# Side-chain replacements in an antibody Fv designed against Arabidopsis RPN3A

The target was 26S proteasome non-ATPase regulatory subunit 3 homolog A (RPN3A) from Arabidopsis thaliana.

Target sequence: CRYLFYLGKIRTIQLEYTDAKESLLQAARKAPIAALGFRIQCNKWAILVRLLLGEIPERSIFTQKGMEKALRPYFELTNAVRIGDLELFRTVQEKFLDTFAQDRTHNLIVRLRHNVIRTGLRNISISYSRISLPDVAKKLRLNSENPVADAESIVAKAIRDGAIDATIDHKNGCMVSKETGD

Starting Fv, with heavy (H:) and light (L:) chains each numbered sequentially: VH: EVQLVESGGGLVQPGGSLRLSCAASGFTFSSYWMNWVRQAPGKGLEWVSTISGSGDSTYYADSVKGRFTISRDNSKNTLYLQMNSLRAEDTAVYYCAKGDYYWDDAFDIWGQGTMVTVSS VL: DIQMTQSPSSLSASVGDRVTITCRASQSISDYLNWYQQKPGKAPKLLIYAASSLQSGVPSRFSGSGSGTDFTLTISSLQPEDFATYYCQQSYDTPTFGQGTRLEIK

Folding the sequences together gives this model.
């Protein structure tokens, strides 16, 4: 069990998330019931790896007997990623800074910012056939020195990566979505 | 004992405004996300709005966006809903509801509700 | 938005009966599904969260099952105090409720 957990952590650091997920989930399943602290650590890292893979863990993972309080920071993290709210994501990181530092997951959690932005932008592209880039920046809650320029860069990257089906109307400063219902 | 008590409902004409309050007690108010859920007479439940524990994040149903504003005063343990440009379809009992420490996973504590009637 | 459809809209049953109510989501919501009970003139009461987890203080005759798009609330042996309207609610995205199921006891 500890071998599988250690291997999963090494694979995570090496950015080999698919292999890491399998090792961490297997470690969690094979851990003795009495080893609650070890099982909690396995679940924390498995949750994180699944989020990095673009998956949303089941709600029931966070309500496992004896684990609900310990997993709560990772449940709040999961919700920020699922909703795609960058300000919420930042707030969760600040709220649980000590927990993530103690778990040594904080550097990997920072990498989830991409996943949060992708979800938020996809939600916008589904909801609006046309939206101005300043309004995209407001909805993503970008707080940089030039949030409109950041929004344009984020939208352009999402289009190139195939994460959304849209175009940029550069003349009018708008994102034009092809994904709106009907 | 955890309690939520709504107030501020009443009769108002279309286009009018009303401010609802929800007084909270028995828990650390600032730690919890708070919600407004409404129910038109004889109809089902409809989520209206959610606010984070700090108040920094707010979310609205499409039916109320631009007309309603959720806010909270953590020093007074009070949740608010400012309702502007009211329409007949806003007629409902308005409940405040307590969420968990995080996003609205489930509404585990509800107030008794306050009735808002929008009628000529 | 994720639409939640409950079935049936109403039903009548006798004390002691096993009752099932279903809820279907318009897209997968994993197990992010809650069940509420509401009696006339009262606020809703949480029964089940995470599709199958029983809320504290709720009698064990209530149970939930399902994942993805199809969910079921079951009352194993109906009691007189169980007449009420039941709602499902998804918490995967912006909350939406089913239209409700009215349970009447004969």
């Amino acid at each position: 069990c500890r071998y599988l957990f250690y291997l999963g952590k090494i694979r995570t650091i090496q950015l080999e998330y698919t292999d890491a997920k399998e090792s961490l989930l297997q470690a969690a399943r094979k851990a003795p019931i009495a080893a609650l602290g070890f099982r909690i650590q396995c679940n924390k890292w498995a949750i994180l790896v699944r989020l990095l893979l673009g998956e949303i863990p089941e709600r029931s993972i966070f309500t496992q007997k004896g684990m609900e309080k310990a997993l709560r920071p990772y449940f709040e993290l999961t919700n920020a990623v699922r909703i795609g709210d960058l300000e919420l994501f930042r707030t969760v990181q600040e709220k649980f800074l000590d927990t993530f530092a103690q778990d040594r997951t904080h550097n990997l959690i920072v990498r989830l910012r991409h996943n949060v932005i992708r979800t938020g932008l996809r939600n916008i592209s589904i909801s609006y056939s046309r939206i101005s880039l300043p309004d995209v920046a407001k909805k993503l809650r970008l707080n940089s020195e030039n949030p409109v320029a950041d929004a344009e860069s984020i939208v352009a990257k999402a289009i190139r990566d195939g994460a959304i089906d849209a175009t940029i109307d550069h003349k009018n400063g708008c994102m034009v979505s092809k994904e709106t219902g009907d | 004992e955890v309690q939520l008590v709504e107030s501020g409902g009443g009769l108002v004409q279309p286009g009018g405004s009303l401010r609802l309050s929800c007084a909270a007690s028995g828990f650390t108010f600032s730690s919890y996300w708070m919600n407004w859920v409404r129910q038109a007479p004889g109809k089902g439940l409809e989520w209206v709005s959610t606010i984070s524990g700090s108040g920094d994040s707010t979310y609205y149903a499409d039916s109320v966006k631009g007309r309603f504003t959720i806010s909270r005063d953590n020093s007074k343990n009070t949740l608010y809903l400012q309702m502007n440009s009211l329409r007949a379809e806003d007629t409902a009992v308005y409940y405040c509801a307590k969420g968990d420490y995080y996003w609205d996973d489930a509404f585990d504590i509800w107030g008794q509700g306050t009735m808002v009637t929008v009628s000529s | 938005d994720i639409q939640m459809t409950q079935s049936p809209s109403s039903l009548s049953a006798s004390v002691g009966d096993r009752v099932t109510i279903t809820c279907r989501a318009s897209q997968s919501i994993s197990d992010y599904l809650n069940w509420y009970q509401q009696k006339p003139g009262k606020a809703p009461k949480l029964l089940i969260y995470a599709a199958s987890s029983l809320q504290s203080g709720v009698p064990s005759r209530f149970s939930g099952s399902g994942s993805g798009t199809d969910f079921t609330l079951t009352i194993s042996s109906l009691q007189p105090e169980d007449f009420a309207t039941y709602y499902c609610q998804q918490s995967y995205d912006t909350p939406t409720f089913g239209q409700g199921t009215r349970l009447e006891i004969k």

All structures and binding outcomes described here were computed, and none came from experiment.

## CDR-H3 and the surrounding loops

Variant 1, H:Tyr102→Glu + H:Asp104→Ser + L:Ala50→Asp, was predicted to leave binding essentially unchanged. Neither the starting Fv nor this variant, altered in CDR-H3 and CDR-L2, could be placed reliably on the target, so there were no contacts to compare. The starting design remained the current lead.

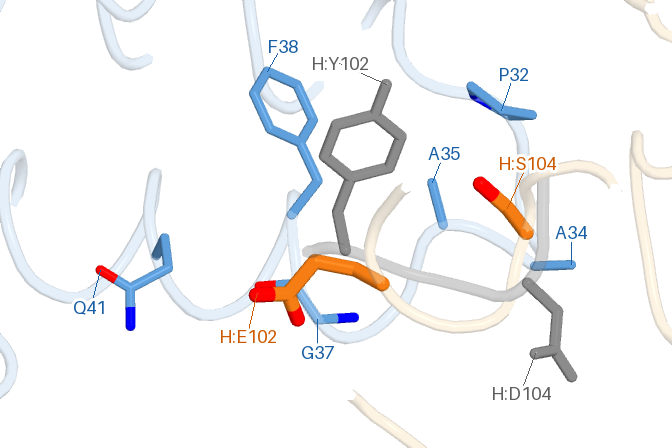
H:Tyr102→Glu and H:Asp104→Ser near target Pro32, Phe38 and Gln41, with the earlier binder overlaid on the new pose (old side chains gray, new ones orange, target residues blue). Throughout, dashed lines are the polar contacts of just the one model drawn; only those that persist from model to model count as bonds in the text.

Variant 2 combined H:Ser31→Asp + H:Asp105→Tyr + L:Thr94→Phe, and predicted binding stayed as poor as before. Adding an acid to CDR-H1 and aromatic rings to CDR-H3 and CDR-L3 left the binding mode unresolved, and the set was dropped.

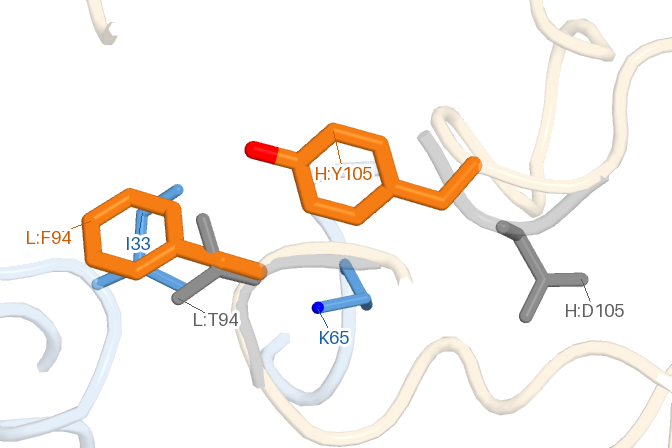
H:Asp105→Tyr and L:Thr94→Phe, overlaid in the new pose with target Ile33 and Lys65.

In variant 3, H:Asp104→Ser alone was predicted to improve binding greatly. The serine made no consistent contact with the target, so a direct interaction did not explain the gain. Removing a carboxylate from an acidic CDR-H3 may have eased repulsion or allowed a more suitable loop shape. The same replacement had been present in variant 1, where one or both of its companions apparently cancelled the benefit. Variant 3 became the current lead.

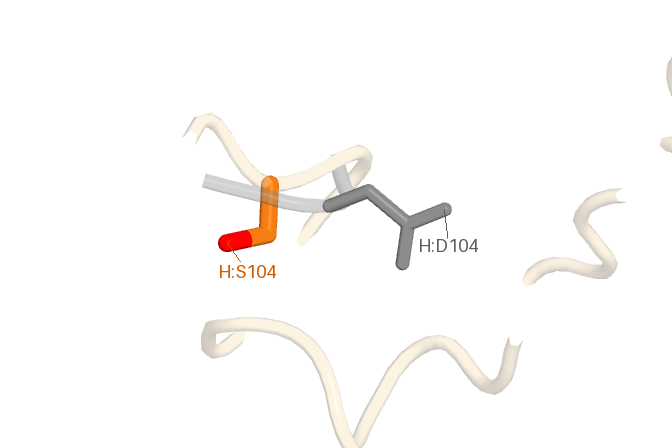
H:Asp104→Ser, with no target residue near enough to be drawn.

## CDR-H1 and the centre of CDR-H3

Variant 4 introduced H:Ser31→Asp, which was predicted to impair binding severely. This CDR-H1 serine had no stable partner on the target, yet with aspartate the Fv no longer adopted a dependable pose. The contacts offered no explanation, and the replacement was not kept.

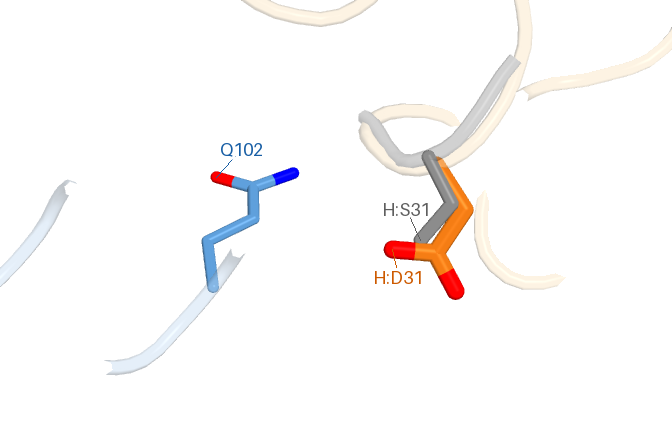
H:Ser31→Asp, overlaid in the new pose with target Gln102.

For variant 5, H:Asp100→Tyr + H:Tyr101→Glu + H:Ser104→Asp, the prediction was a large impairment of binding. In the current lead, H:Asp100 formed a salt bridge with target Arg72, while the H:Tyr101 ring lay against target Arg72 and Glu76. The variant had no reliable pose and was discarded. Losing the ion pair and the ring plausibly hurt, but restoring H:Asp104 could have been sufficient by itself.

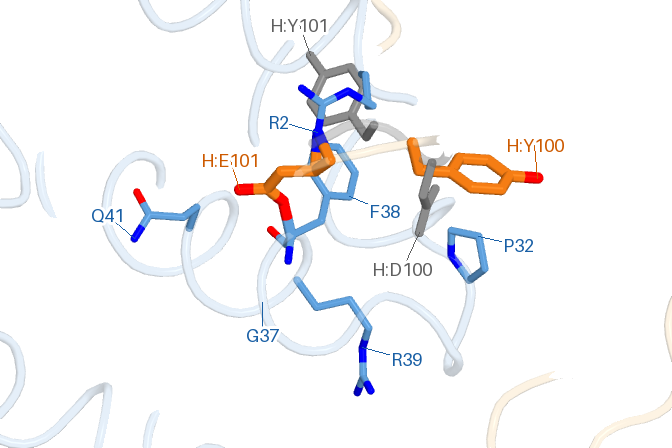
H:Asp100→Tyr and H:Tyr101→Glu, overlaid in the new pose with target Arg2, Phe38, Arg39 and Gln41.

Variant 6, H:Tyr102→Ser + H:Ser104→Asp, was also predicted to impair binding sharply. H:Tyr102 had rested against target Glu76 and Leu88, a surface that a small serine would struggle to cover, and the new pose was uncertain. Because H:Asp104 had again returned, the cost of removing the ring could not be isolated. Variant 3 was retained.

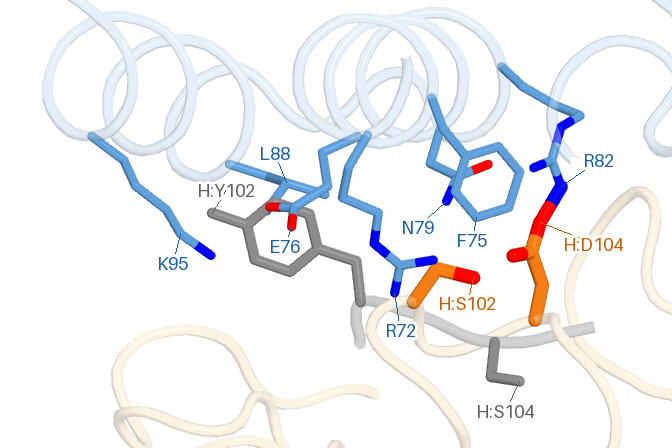
H:Tyr102→Ser and H:Ser104→Asp among target Arg72, Glu76, Asn79, Arg82 and Leu88.

With H:Ser31→Asp + H:Tyr102→Glu, variant 7 showed little change in predicted binding. H:Asp31 found no lasting partner. H:Glu102 exchanged the tyrosine's contacts for packing against target Arg72 and salt bridges to target Arg72 and Lys95, although it sat near the like charge of target Glu76.

The pose also shifted. H:Trp33 met target Ile83, H:Trp103 moved from that residue to target Glu68, and H:Asp56 approached the similarly charged target Glu87. H:Tyr101 left target Glu76, and H:Asp105 lost its salt bridge to target Arg59. These gains and losses may have balanced. Comparison with variant 4 suggested that H:Glu102 offset the penalty of H:Asp31, but the current lead did not change.

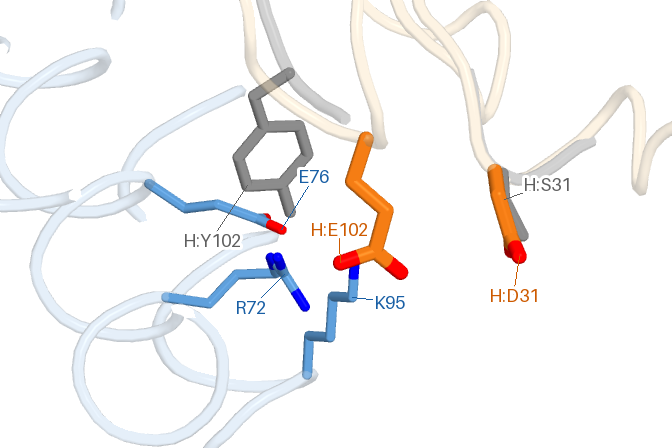
H:Ser31→Asp and H:Tyr102→Glu, overlaid in the new pose with target Arg72, Glu76 and Lys95.

## CDR-L3 alongside CDR-H3

The single replacement in variant 8, L:Asp93→Tyr, was predicted to improve binding. Both side chains merely grazed target Arg82, so the contacts did not account for the difference. A neutral aromatic residue may have suited this edge of the interface better than a carboxylate, which is costly to shield from water. This variant, carrying H:Ser104 and L:Tyr93, became the current lead.

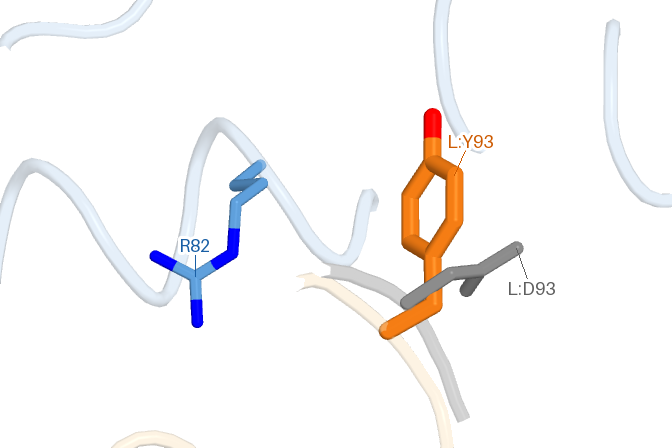
L:Asp93→Tyr beside target Arg82.

Variant 9, H:Tyr102→Glu + L:Asn34→Asp + L:Tyr93→Asp, was predicted to impair binding. H:Glu102 gave up the tyrosine's packing against target Glu76 without finding a regular partner. In CDR-L1, L:Asp34 formed a salt bridge with target Arg59 where the asparagine had been unengaged, and H:Asp56 gained a backbone hydrogen bond to target Arg141. These additions apparently did not compensate for removing the tyrosines, and the variant was set aside.

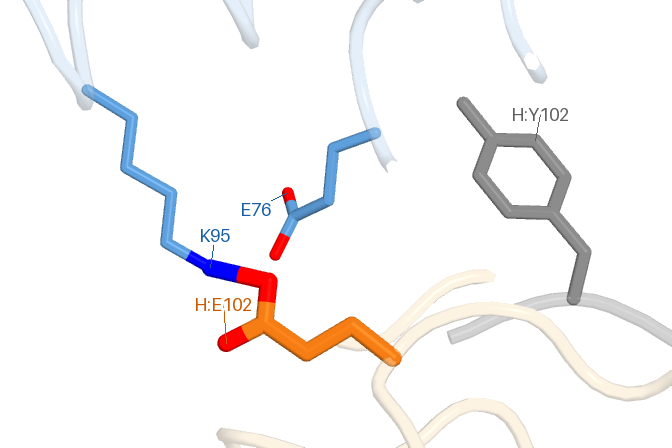
H:Tyr102→Glu, overlaid in the new pose with target Glu76 and Lys95.

In variant 10, H:Tyr102→Glu + H:Trp103→Tyr + L:Tyr93→Asp likewise impaired predicted binding. H:Glu102 paired with target Lys95 but lay against the acidic target Glu76. Whereas H:Trp103 had contacted target Ile83, H:Tyr103 also reached target Phe75, Asn79 and Arg82, hydrogen bonding to the latter two. H:Tyr101 moved from target Arg72 to target Thr63 and the Phe62 backbone, L:Asn34 hydrogen bonded to target Arg59, and L:Tyr32 lost its packing against target Arg82. The added hydrogen bonds thus brought no net benefit, possibly because L:Tyr93 was lost, and none of the replacements was kept.

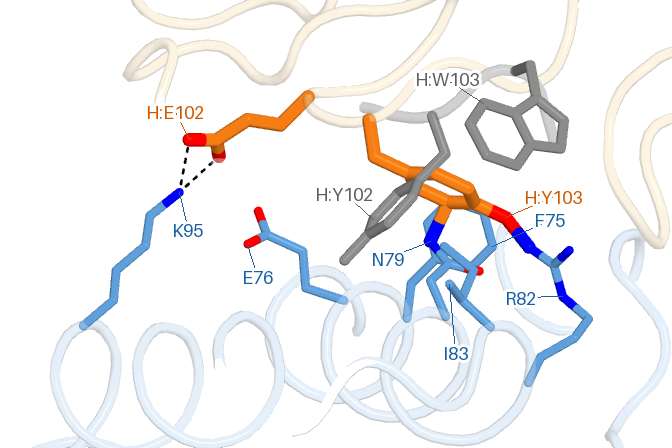
H:Tyr102→Glu and H:Trp103→Tyr, overlaid in the new pose with target Phe75, Glu76, Asn79, Arg82, Ile83 and Lys95.

Variant 11 carried H:Asp100→Tyr + H:Tyr101→Asp + L:Tyr93→Asp and was predicted to impair binding severely. In the current lead, H:Asp100 lay near target Glu68 and H:Tyr101 leaned on target Arg72. Any relief of repulsion at H:Asp100 was evidently outweighed, since the variant could not be placed with confidence. As this happened with H:Ser104 intact, one or both of H:Asp100 and H:Tyr101 probably helped to hold the pose. Variant 8 was retained.

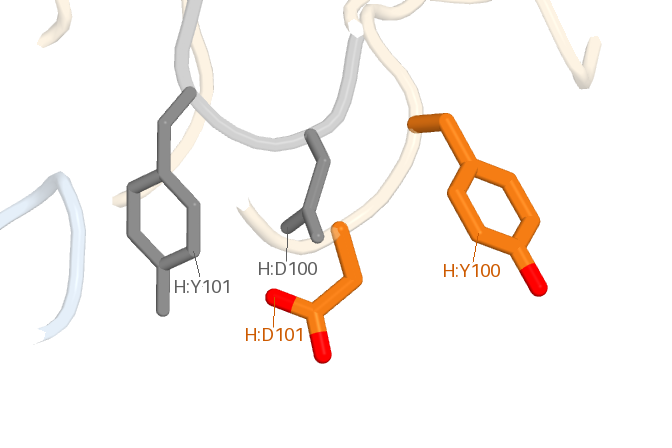
H:Asp100→Tyr and H:Tyr101→Asp, overlaid in the new pose, with no target residue within drawing distance.

## The interface rim and CDR-H3

For variant 12, H:Ser31→Asp + L:Ser28→Asp + L:Tyr93→Glu, binding was predicted to be impaired. The new aspartates in CDR-H1 and CDR-L1, like the serines before them, made no persistent contact, and L:Glu93 only brushed target Arg82 and Asn123. H:Trp33 took over target Ile83 as H:Trp103 moved to target Phe75, H:Asp56 gained a backbone hydrogen bond to target Arg141, and H:Tyr101 left target Arg72. Glutamate seemed a poor substitute for L:Tyr93, although the other added acids may have contributed. The variant was not adopted.

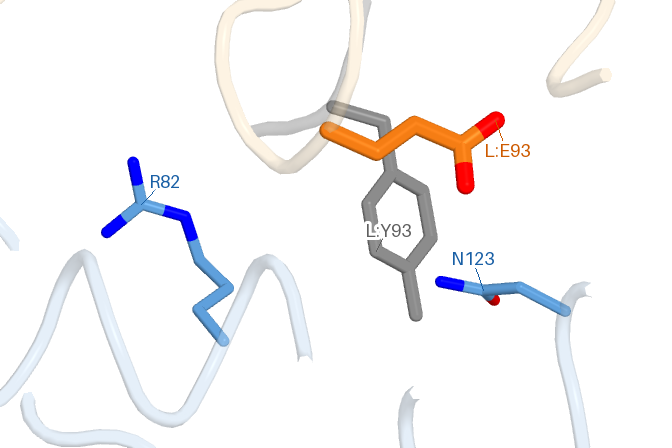
L:Tyr93→Glu beside target Arg82 and Asn123.

Variant 13, H:Tyr102→Glu + H:Ala106→Tyr + L:Tyr93→Asp, was predicted to impair binding as well. H:Glu102 again bridged to target Lys95 while lying against target Glu76, and H:Trp103 gained contact with target Phe75. The bulky H:Tyr106, replacing an unengaged alanine, only skimmed target Arg59, and L:Asp93 scarcely reached target Asn123. Loss of L:Tyr93, shared by variants 9 to 13, was the simplest interpretation. The current lead stood.

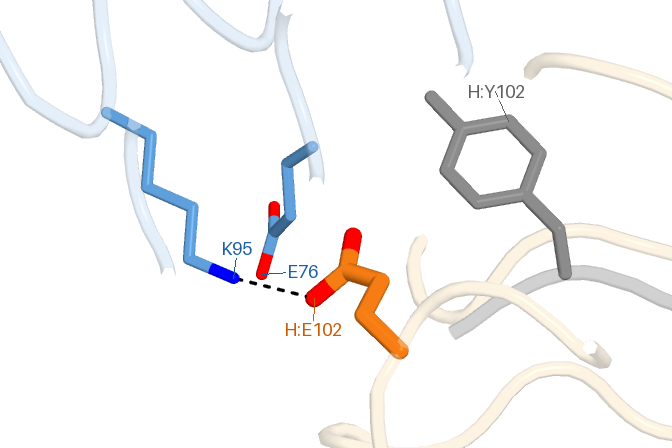
H:Tyr102→Glu near target Glu76 and Lys95, with the earlier binder superposed on the new pose.

Variant 14 combined H:Ser31→Asp + H:Lys65→Glu + H:Tyr102→Glu + L:Thr94→Phe and was predicted to improve binding. Where L:Thr94 had made no sustained contact, L:Phe94 packed against target Ile83 and was joined there by L:Tyr93, plausibly burying that hydrophobic side chain. H:Glu102 traded packing against target Glu76 for packing against target Arg72 and a salt bridge to target Lys95, though it stayed near the Glu76 charge.

In the framework, H:Glu65 lightly touched target Lys139, which the original lysine might have repelled. H:Asp62 gained a hydrogen bond to target Tyr128, and L:Asp1 a backbone hydrogen bond to target Ser127, while H:Asp31 remained unengaged. No replacement could be credited individually, and all four were carried forward.

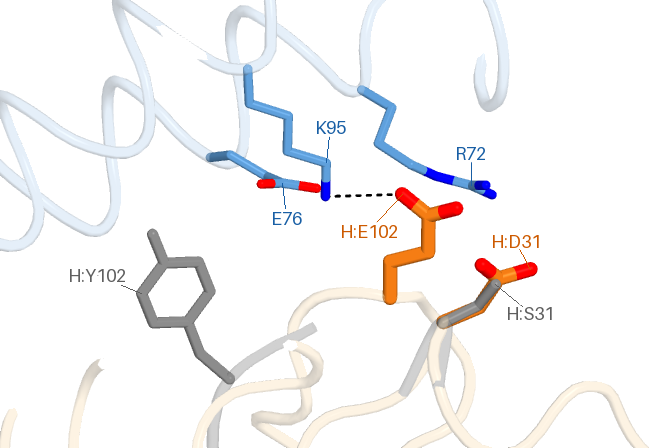
H:Ser31→Asp and H:Tyr102→Glu, with target Arg72, Glu76 and Lys95 drawn and the earlier binder superposed on the new pose.

## The whole interface

Variant 14 was the best design overall, with a confidently modelled interface and far better predicted binding than the starting Fv. It carried H:Ser31→Asp + H:Lys65→Glu + H:Tyr102→Glu + H:Asp104→Ser + L:Asp93→Tyr + L:Thr94→Phe.

Final sequence: VH: EVQLVESGGGLVQPGGSLRLSCAASGFTFSDYWMNWVRQAPGKGLEWVSTISGSGDSTYYADSVEGRFTISRDNSKNTLYLQMNSLRAEDTAVYYCAKGDYEWSDAFDIWGQGTMVTVSS VL: DIQMTQSPSSLSASVGDRVTITCRASQSISDYLNWYQQKPGKAPKLLIYAASSLQSGVPSRFSGSGSGTDFTLTISSLQPEDFATYYCQQSYYFPTFGQGTRLEIK

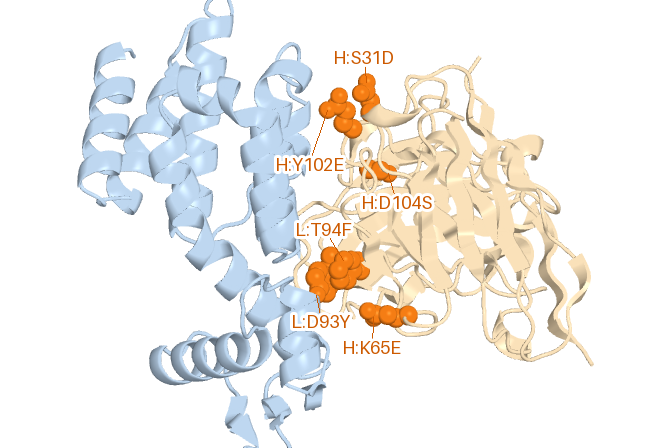
The final complex, with the target pale blue, the binder pale orange and side chains that differ from the start shown as orange spheres.

The predictions favored acids placed directly opposite the target's basic residues: H:Asp100 and H:Asp105 at target Arg59, and H:Glu102 at target Lys95. They also favored aromatic cover, with H:Trp103, L:Tyr93 and L:Phe94 around target Ile83, H:Trp33 on target Leu88, H:Tyr101 on target Thr63 and Glu68, and L:Tyr32 and L:Tyr92 against target Ile56 and Arg82. Hydrogen bonds from L:Asp31 to target Ser60 and from H:Tyr59 to target Asp85 supplemented this packing.

The only individually isolated gains came from serine at H:104 and tyrosine at L:93, so the predictions argued most clearly against aspartate at either position. They also disfavored replacing H:Asp100 and H:Tyr101 together. Other acids depended on context: H:Asp31 was strongly unfavorable alone, and H:Glu102 accompanied a predicted gain only in a design that kept L:Tyr93. Overall, the models favored a small, neutral residue at H:104, an aromatic CDR-L3, and negative charge where a basic target residue could pair with it.